# Reshaping a minibinder against a HigA antidote protein

The target was a HigA family addiction module antidote protein from Luteitalea sp., or possibly one domain of it: MPTKSKSRTTTTTGKLVTVRAVQPGNILRHDVLDPLGLTQTAAATRLRVPVQTVNQIVRGKRAISAEMALKLERAFEVSAEFWLRLQSDWDLQQARERASQAA

We began with this 83-residue helical minibinder: PPPPSLSELIRYFYYFLQRANGILVDDDDDDDDYYYYLNIIKIFLDYLRNHPAISPLSAAILSRMFRRYYKKLKKALKKRRRR

Structure prediction before any mutation:
């Protein structure tokens, strides 16, 4: 019997569903950059960061810091709080999965 | 009832993302879960279209995100029903 470390919550209909954090870089790429037609290089220029920083965030290799979250808010008008909540929940989920596998 | 604040709306989108992602990642085998979130997306898209208090850029980005998840949920549901 597999033991799940996933968070679960109840829907308004009383159903139990799994909560799965999203990788924040996927949201940045698919929901911000792509719809605006921005390459990673153009995004990096607009954010005033190296293109490698944008690439690493998109790939999930670098976390969105509070400073980066503020830059995203200024450039794209999506609150810094949103980015930090996504990142925090992603980090927590990854940590829980590591802990569950080590047990 | 008063419209949700921007902060409340962002919290609702955040809650939605995690739950929809859970259904897609875990390949949920209950069609009602898919219909539930498809209906929630329709409600959010209608709200974003009809609520001018949210900036046009924020509304466009959030609407694009919900439409992308709508397509994912619809595709997953269609695939399941054809099996």

The binder's first helix ran past the target's F82, R85, L86 and D89 to a loop around R20. Its third helix lay against the target's H30, D31, P35 and F76 to V78. Every structure and outcome here was computed, and none was measured.

## Step 1: Q18L

Our first replacement was Q18L, in helix 1. The glutamine touched the target's V19, paired backbones with R20 and hydrogen-bonded to D89. The replacement left us with a weaker predicted binder. The variant could not be placed reliably, so we can only suspect that leucine's inability to bond with D89 mattered.

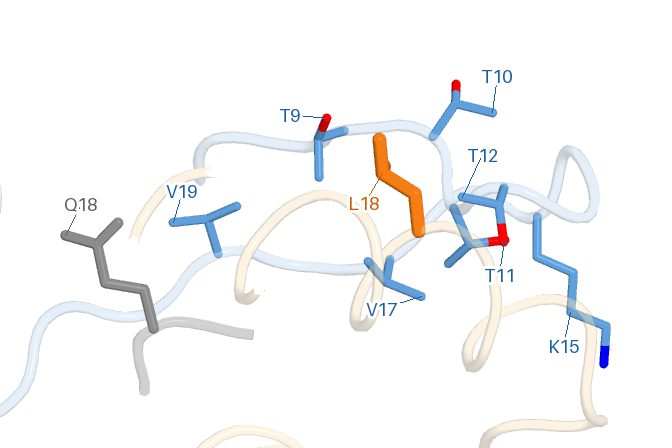
Q18L laid onto the earlier pose near the target's V17 and V19, with the old side chain gray, the new orange and target residues blue. Here and below, any dashes link polar atoms that lie close in one sampled model; the text counts only contacts that most of the models share.

## Step 2: Y14E

On the same helix, Y14 lay against the target's R85, L86 and D89, hydrogen-bonding to the last. Predicted affinity for Y14E went down. Again no trustworthy pose emerged; perhaps this design depended on the ring's broad contact. We kept the starting sequence.

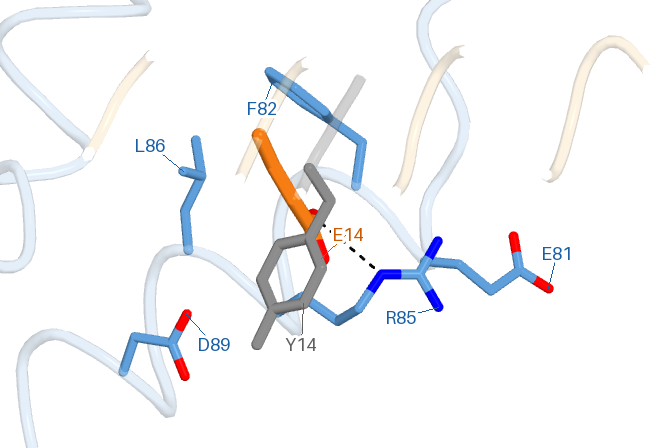
Y14E beside the target's F82, R85, L86 and D89.

## Step 3: R64S

In helix 3, R64 rested against the target's P35. With R64S, the binding prediction improved greatly. Serine still touched P35 and added a hydrogen bond to the target's D31, so a short polar group may have fitted better than a long, flexible one. This became the working design.

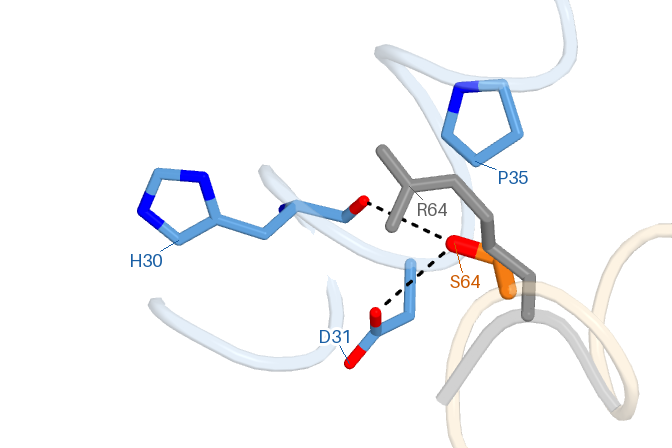
R64S with the target's H30, D31 and P35.

## Step 4: D30E

The binder's loop residue D30 formed a salt bridge with the target's K15. When D30E was introduced, predicted binding weakened. Glutamate kept the charge but made no lasting contact, suggesting that the bridge depended on side-chain length.

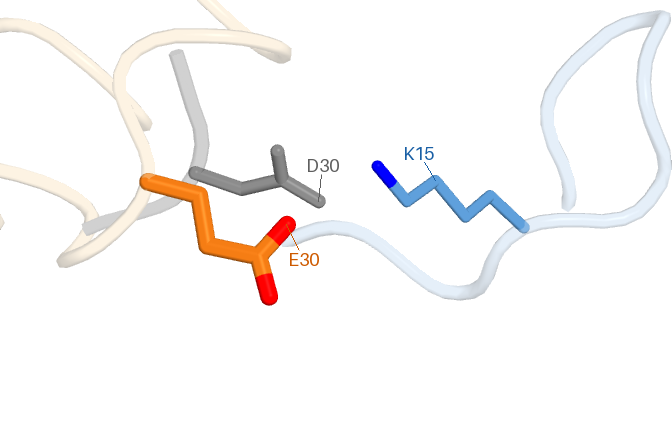
D30E near the target's K15.

## Step 5: G22N

G22, in helix 1, just grazed the target's T18 and R20. G22N gave a severely compromised predicted affinity. Asparagine only brushed R20, the binder moved, and its Q18 lost touch with the target's V19. There was probably little room for a side chain here.

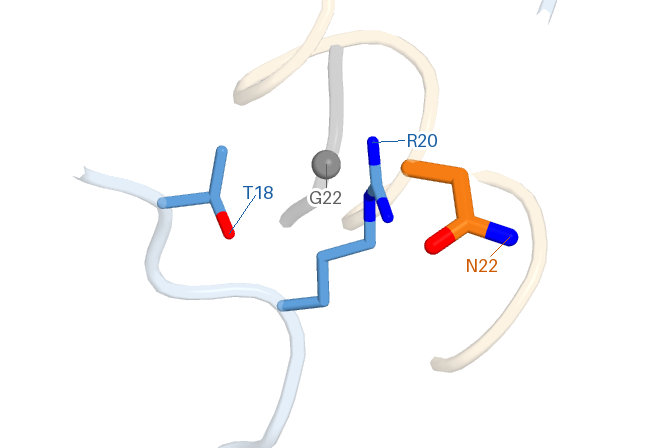
G22N beside the target's T18 and R20.

## Step 6: I10A

Earlier in helix 1, I10 leaned on the target's F82. I10A made the binder weaker in the prediction. Alanine still reached F82, but its methyl group presumably buried less of the ring.

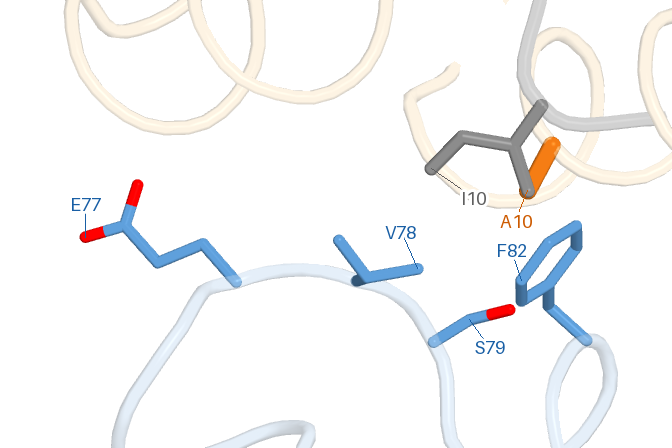
I10A with the target's V78, S79 and F82.

## Step 7: D33Y

In helix 2, D33 made a salt bridge with the target's K15. Computed affinity for D33Y fell. Tyrosine touched the target's V17 instead, as did the binder's R19, but those contacts apparently did not repay the lost charge pair.

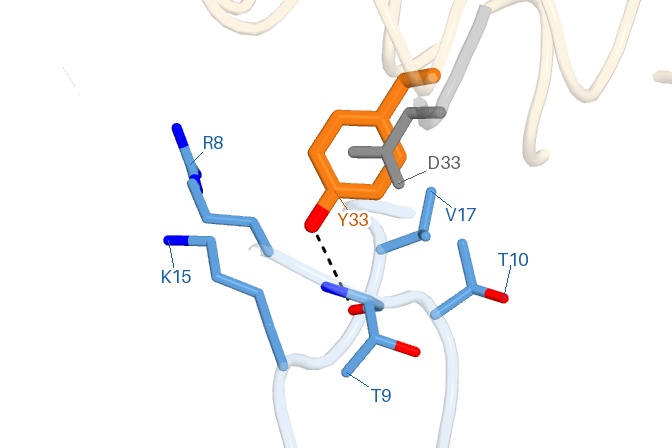
D33Y near the target's K15 and V17.

## Step 8: I10Y

We returned to the binder's I10, against the target's F82, with I10Y. The binding prediction improved. Tyrosine spanned the target's V78 and F82, and together with the alanine result, this suggested that the patch rewarded a larger surface.

Elsewhere, the binder's L6 met the target's E77 and its D26 bonded to the backbone of the target's T18, while its N21 left the target's V22. The working design now carried R64S+I10Y.

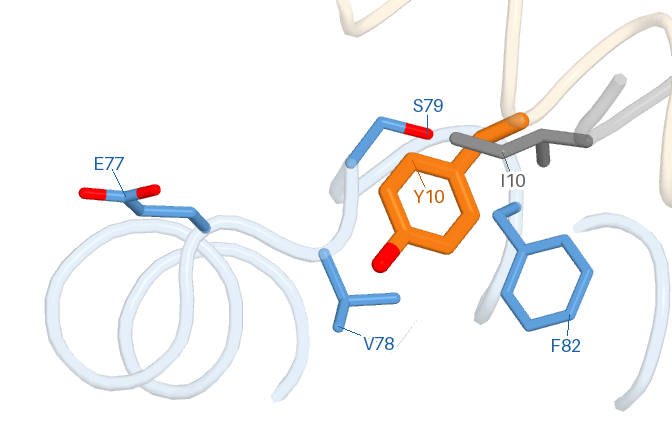
I10Y with the target's V78, S79 and F82.

## Step 9: K74Q

K74, in helix 3, had no persistent contact with the target. Introducing K74Q left predicted binding essentially unchanged. Glutamine stayed clear too, as one might expect away from the interface, and we retained lysine.

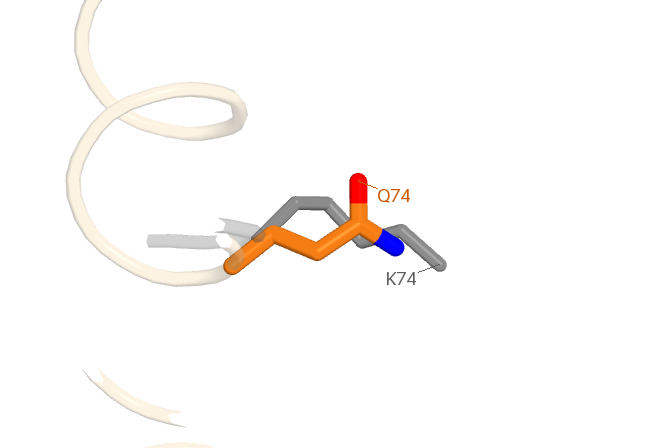
K74Q, with no target residue close enough to draw.

## Step 10: V25D

In helix 1, V25 lay against the target's R20. V25D sharply reduced the expected affinity. Aspartate did form a salt bridge with R20, but the binder shifted, losing the hydrogen bonds from its D26 to the target's T18 backbone and from its S64 to the target's D31. Valine's nonpolar contact may have seated the helix better.

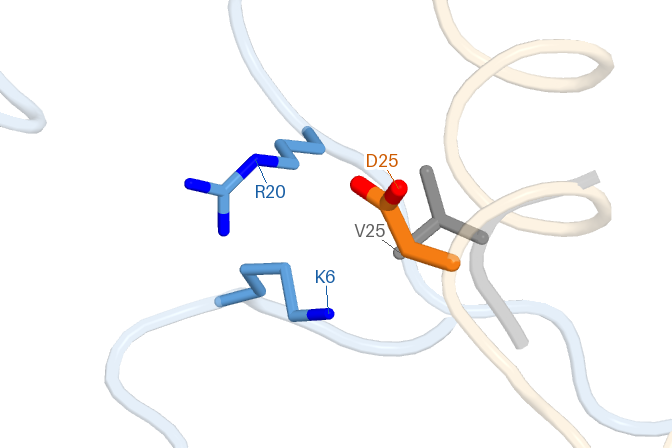
V25D with the target's K6 and R20.

## Step 11: D29E

The binder's D29 sat in a loop, without a stable target contact. D29E produced a weaker modelled binder. Glutamate found no partner either, and the binder's distant S64 lost its bond to the target's D31. The local contacts did not explain this result.

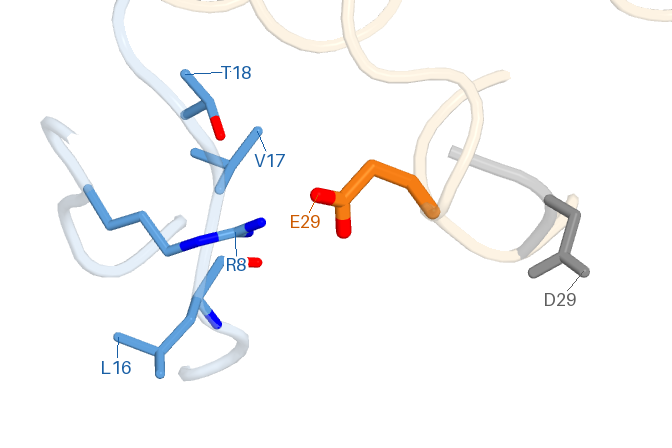
D29E near the target's R8, V17 and T18, with the old binder laid onto the new pose.

## Step 12: L57F

In helix 3, L57 nestled against the target's L36, F76 and E77. Predicted affinity for L57F dropped. Phenylalanine kept those neighbours, and the binder's Q18 and N21 gained contacts along the target's R20 loop. However, the binder's I61 lost the target's V32 and V78, and the D26 bond to the target's T18 backbone disappeared. The ring may have propped helix 3 away.

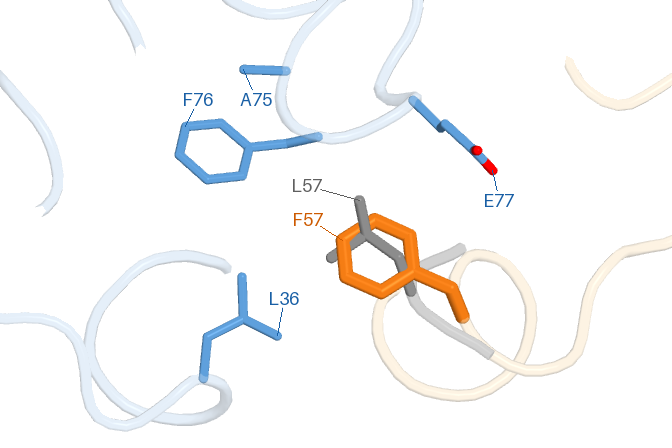
L57F among the target's L36, F76 and E77.

## Step 13: I23L

I23, in helix 1, only skimmed the target's V17. With I23L, the binding prediction stayed about the same. Leucine made no regular contact, and the binder's D26 again lost its bond to the target's T18 backbone, so neither interaction seemed essential. Isoleucine stayed.

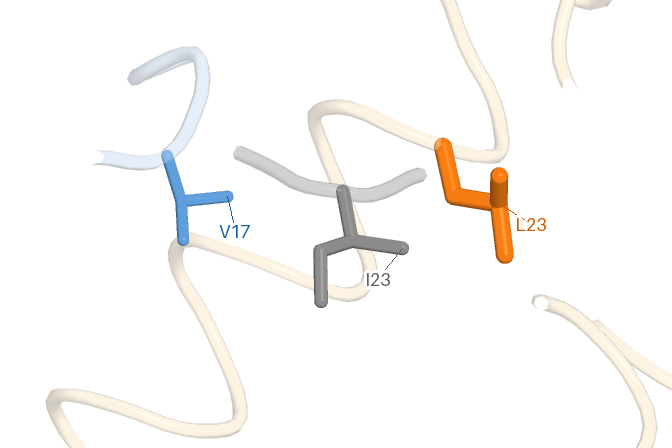
I23L near the target's V17.

## Step 14: Q18D

In the working design, Q18 hydrogen-bonded to the target's D89. When Q18D went in, modelled binding weakened. The binder repositioned, with aspartate bridging to the target's R8 and making a backbone hydrogen bond with R20. Like leucine, aspartate lacks glutamine's side-chain donor for D89, which could explain both results.

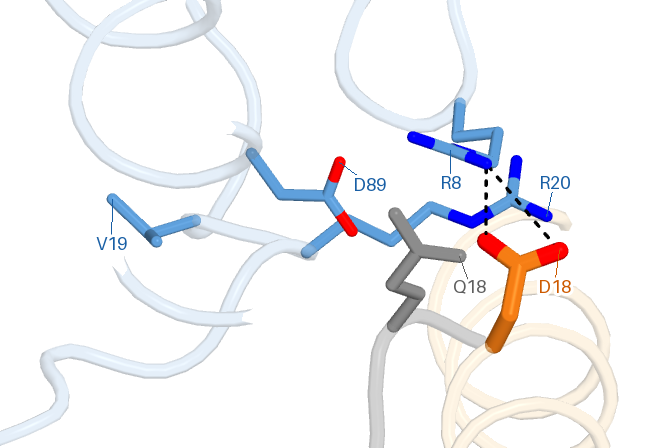
Q18D with the target's R8, R20 and D89.

## Step 15: Y14F

The binder's Y14 now touched the target's F82, R85, L86 and D89, still hydrogen-bonding to D89. Y14F roughly conserved the predicted affinity. Phenylalanine kept the packing without that bond, so the hydroxyl seemed dispensable. The binder's Q18 and N21 gained contacts with the target's R20 loop, while its D26 and S64 lost hydrogen bonds. We kept tyrosine.

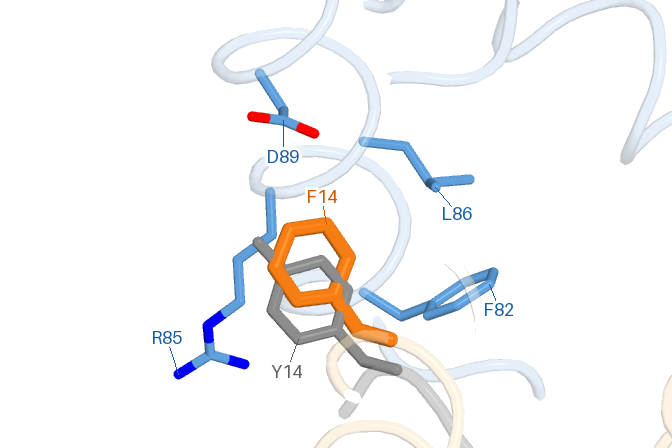
Y14F against the target's F82, R85, L86 and D89.

## Step 16: Y14E

We tried Y14E again, replacing the ring that lay across the target's F82, R85, L86 and D89, now with R64S+I10Y present. It left a stronger predicted binder and was carried forward. Glutamate formed a salt bridge with the target's R85, despite sitting near the like-charged D89.

The binder resettled: its Y10 bonded to the target's S79 backbone, and its L17 moved from the target's V22 to F82. Its L6 contact and the D26 bond to the target's T18 backbone were lost. Why the reversal from step 2? Perhaps the earlier replacements anchored the binder enough to spare this ring, though we did not separate their roles.

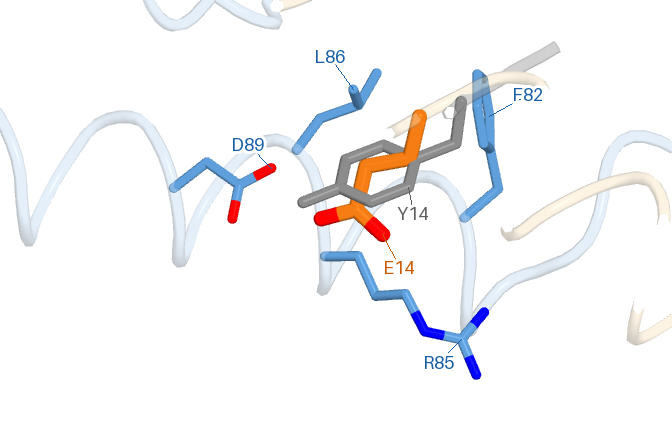
Y14E with the target's F82, R85, L86 and D89.

## The final design: I10Y+Y14E+R64S

The best design had a confidently modelled interface and far better predicted binding than the start: PPPPSLSELYRYFEYFLQRANGILVDDDDDDDDYYYYLNIIKIFLDYLRNHPAISPLSAAILSSMFRRYYKKLKKALKKRRRR

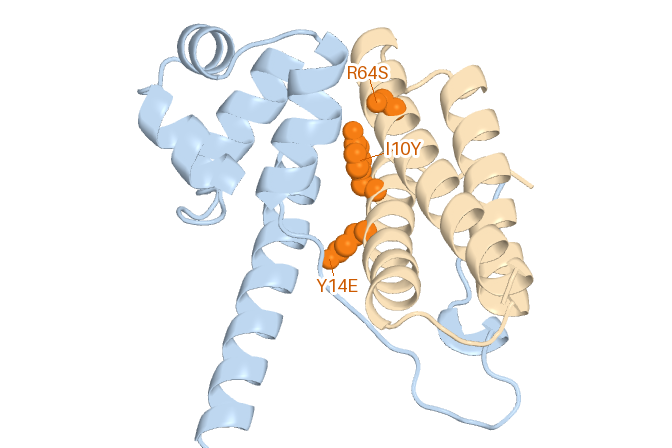
The final complex, with the target pale blue, the binder pale orange and the replaced side chains as orange spheres.

## What this target wants

The predictions favored a large aromatic side chain at binder position 10, covering the target's V78 and F82, and a neutral hydrogen-bond donor at 18, facing D89. At 14, glutamate paired with the target's R85 was preferred only once Y10 and S64 were present. Small, polar serine at 64 was strongly favored over arginine, although its bond to the target's D31 did not persist.

Beside the target's R20, the predictions favored glycine at binder position 22 and nonpolar valine at 25. Leucine at 57 suited the target's F76 region, and short acids at 30 and 33 suited K15. The binder's L17, N21, D26, I61, M65 and R68 also supported the modelled interface but were never varied.

The changes to avoid, by these predictions, were added bulk at 22 or 57, an acid at 18 or 25, leucine at 18, a smaller side chain at 10, tyrosine at 33, and longer acids at 29 or 30.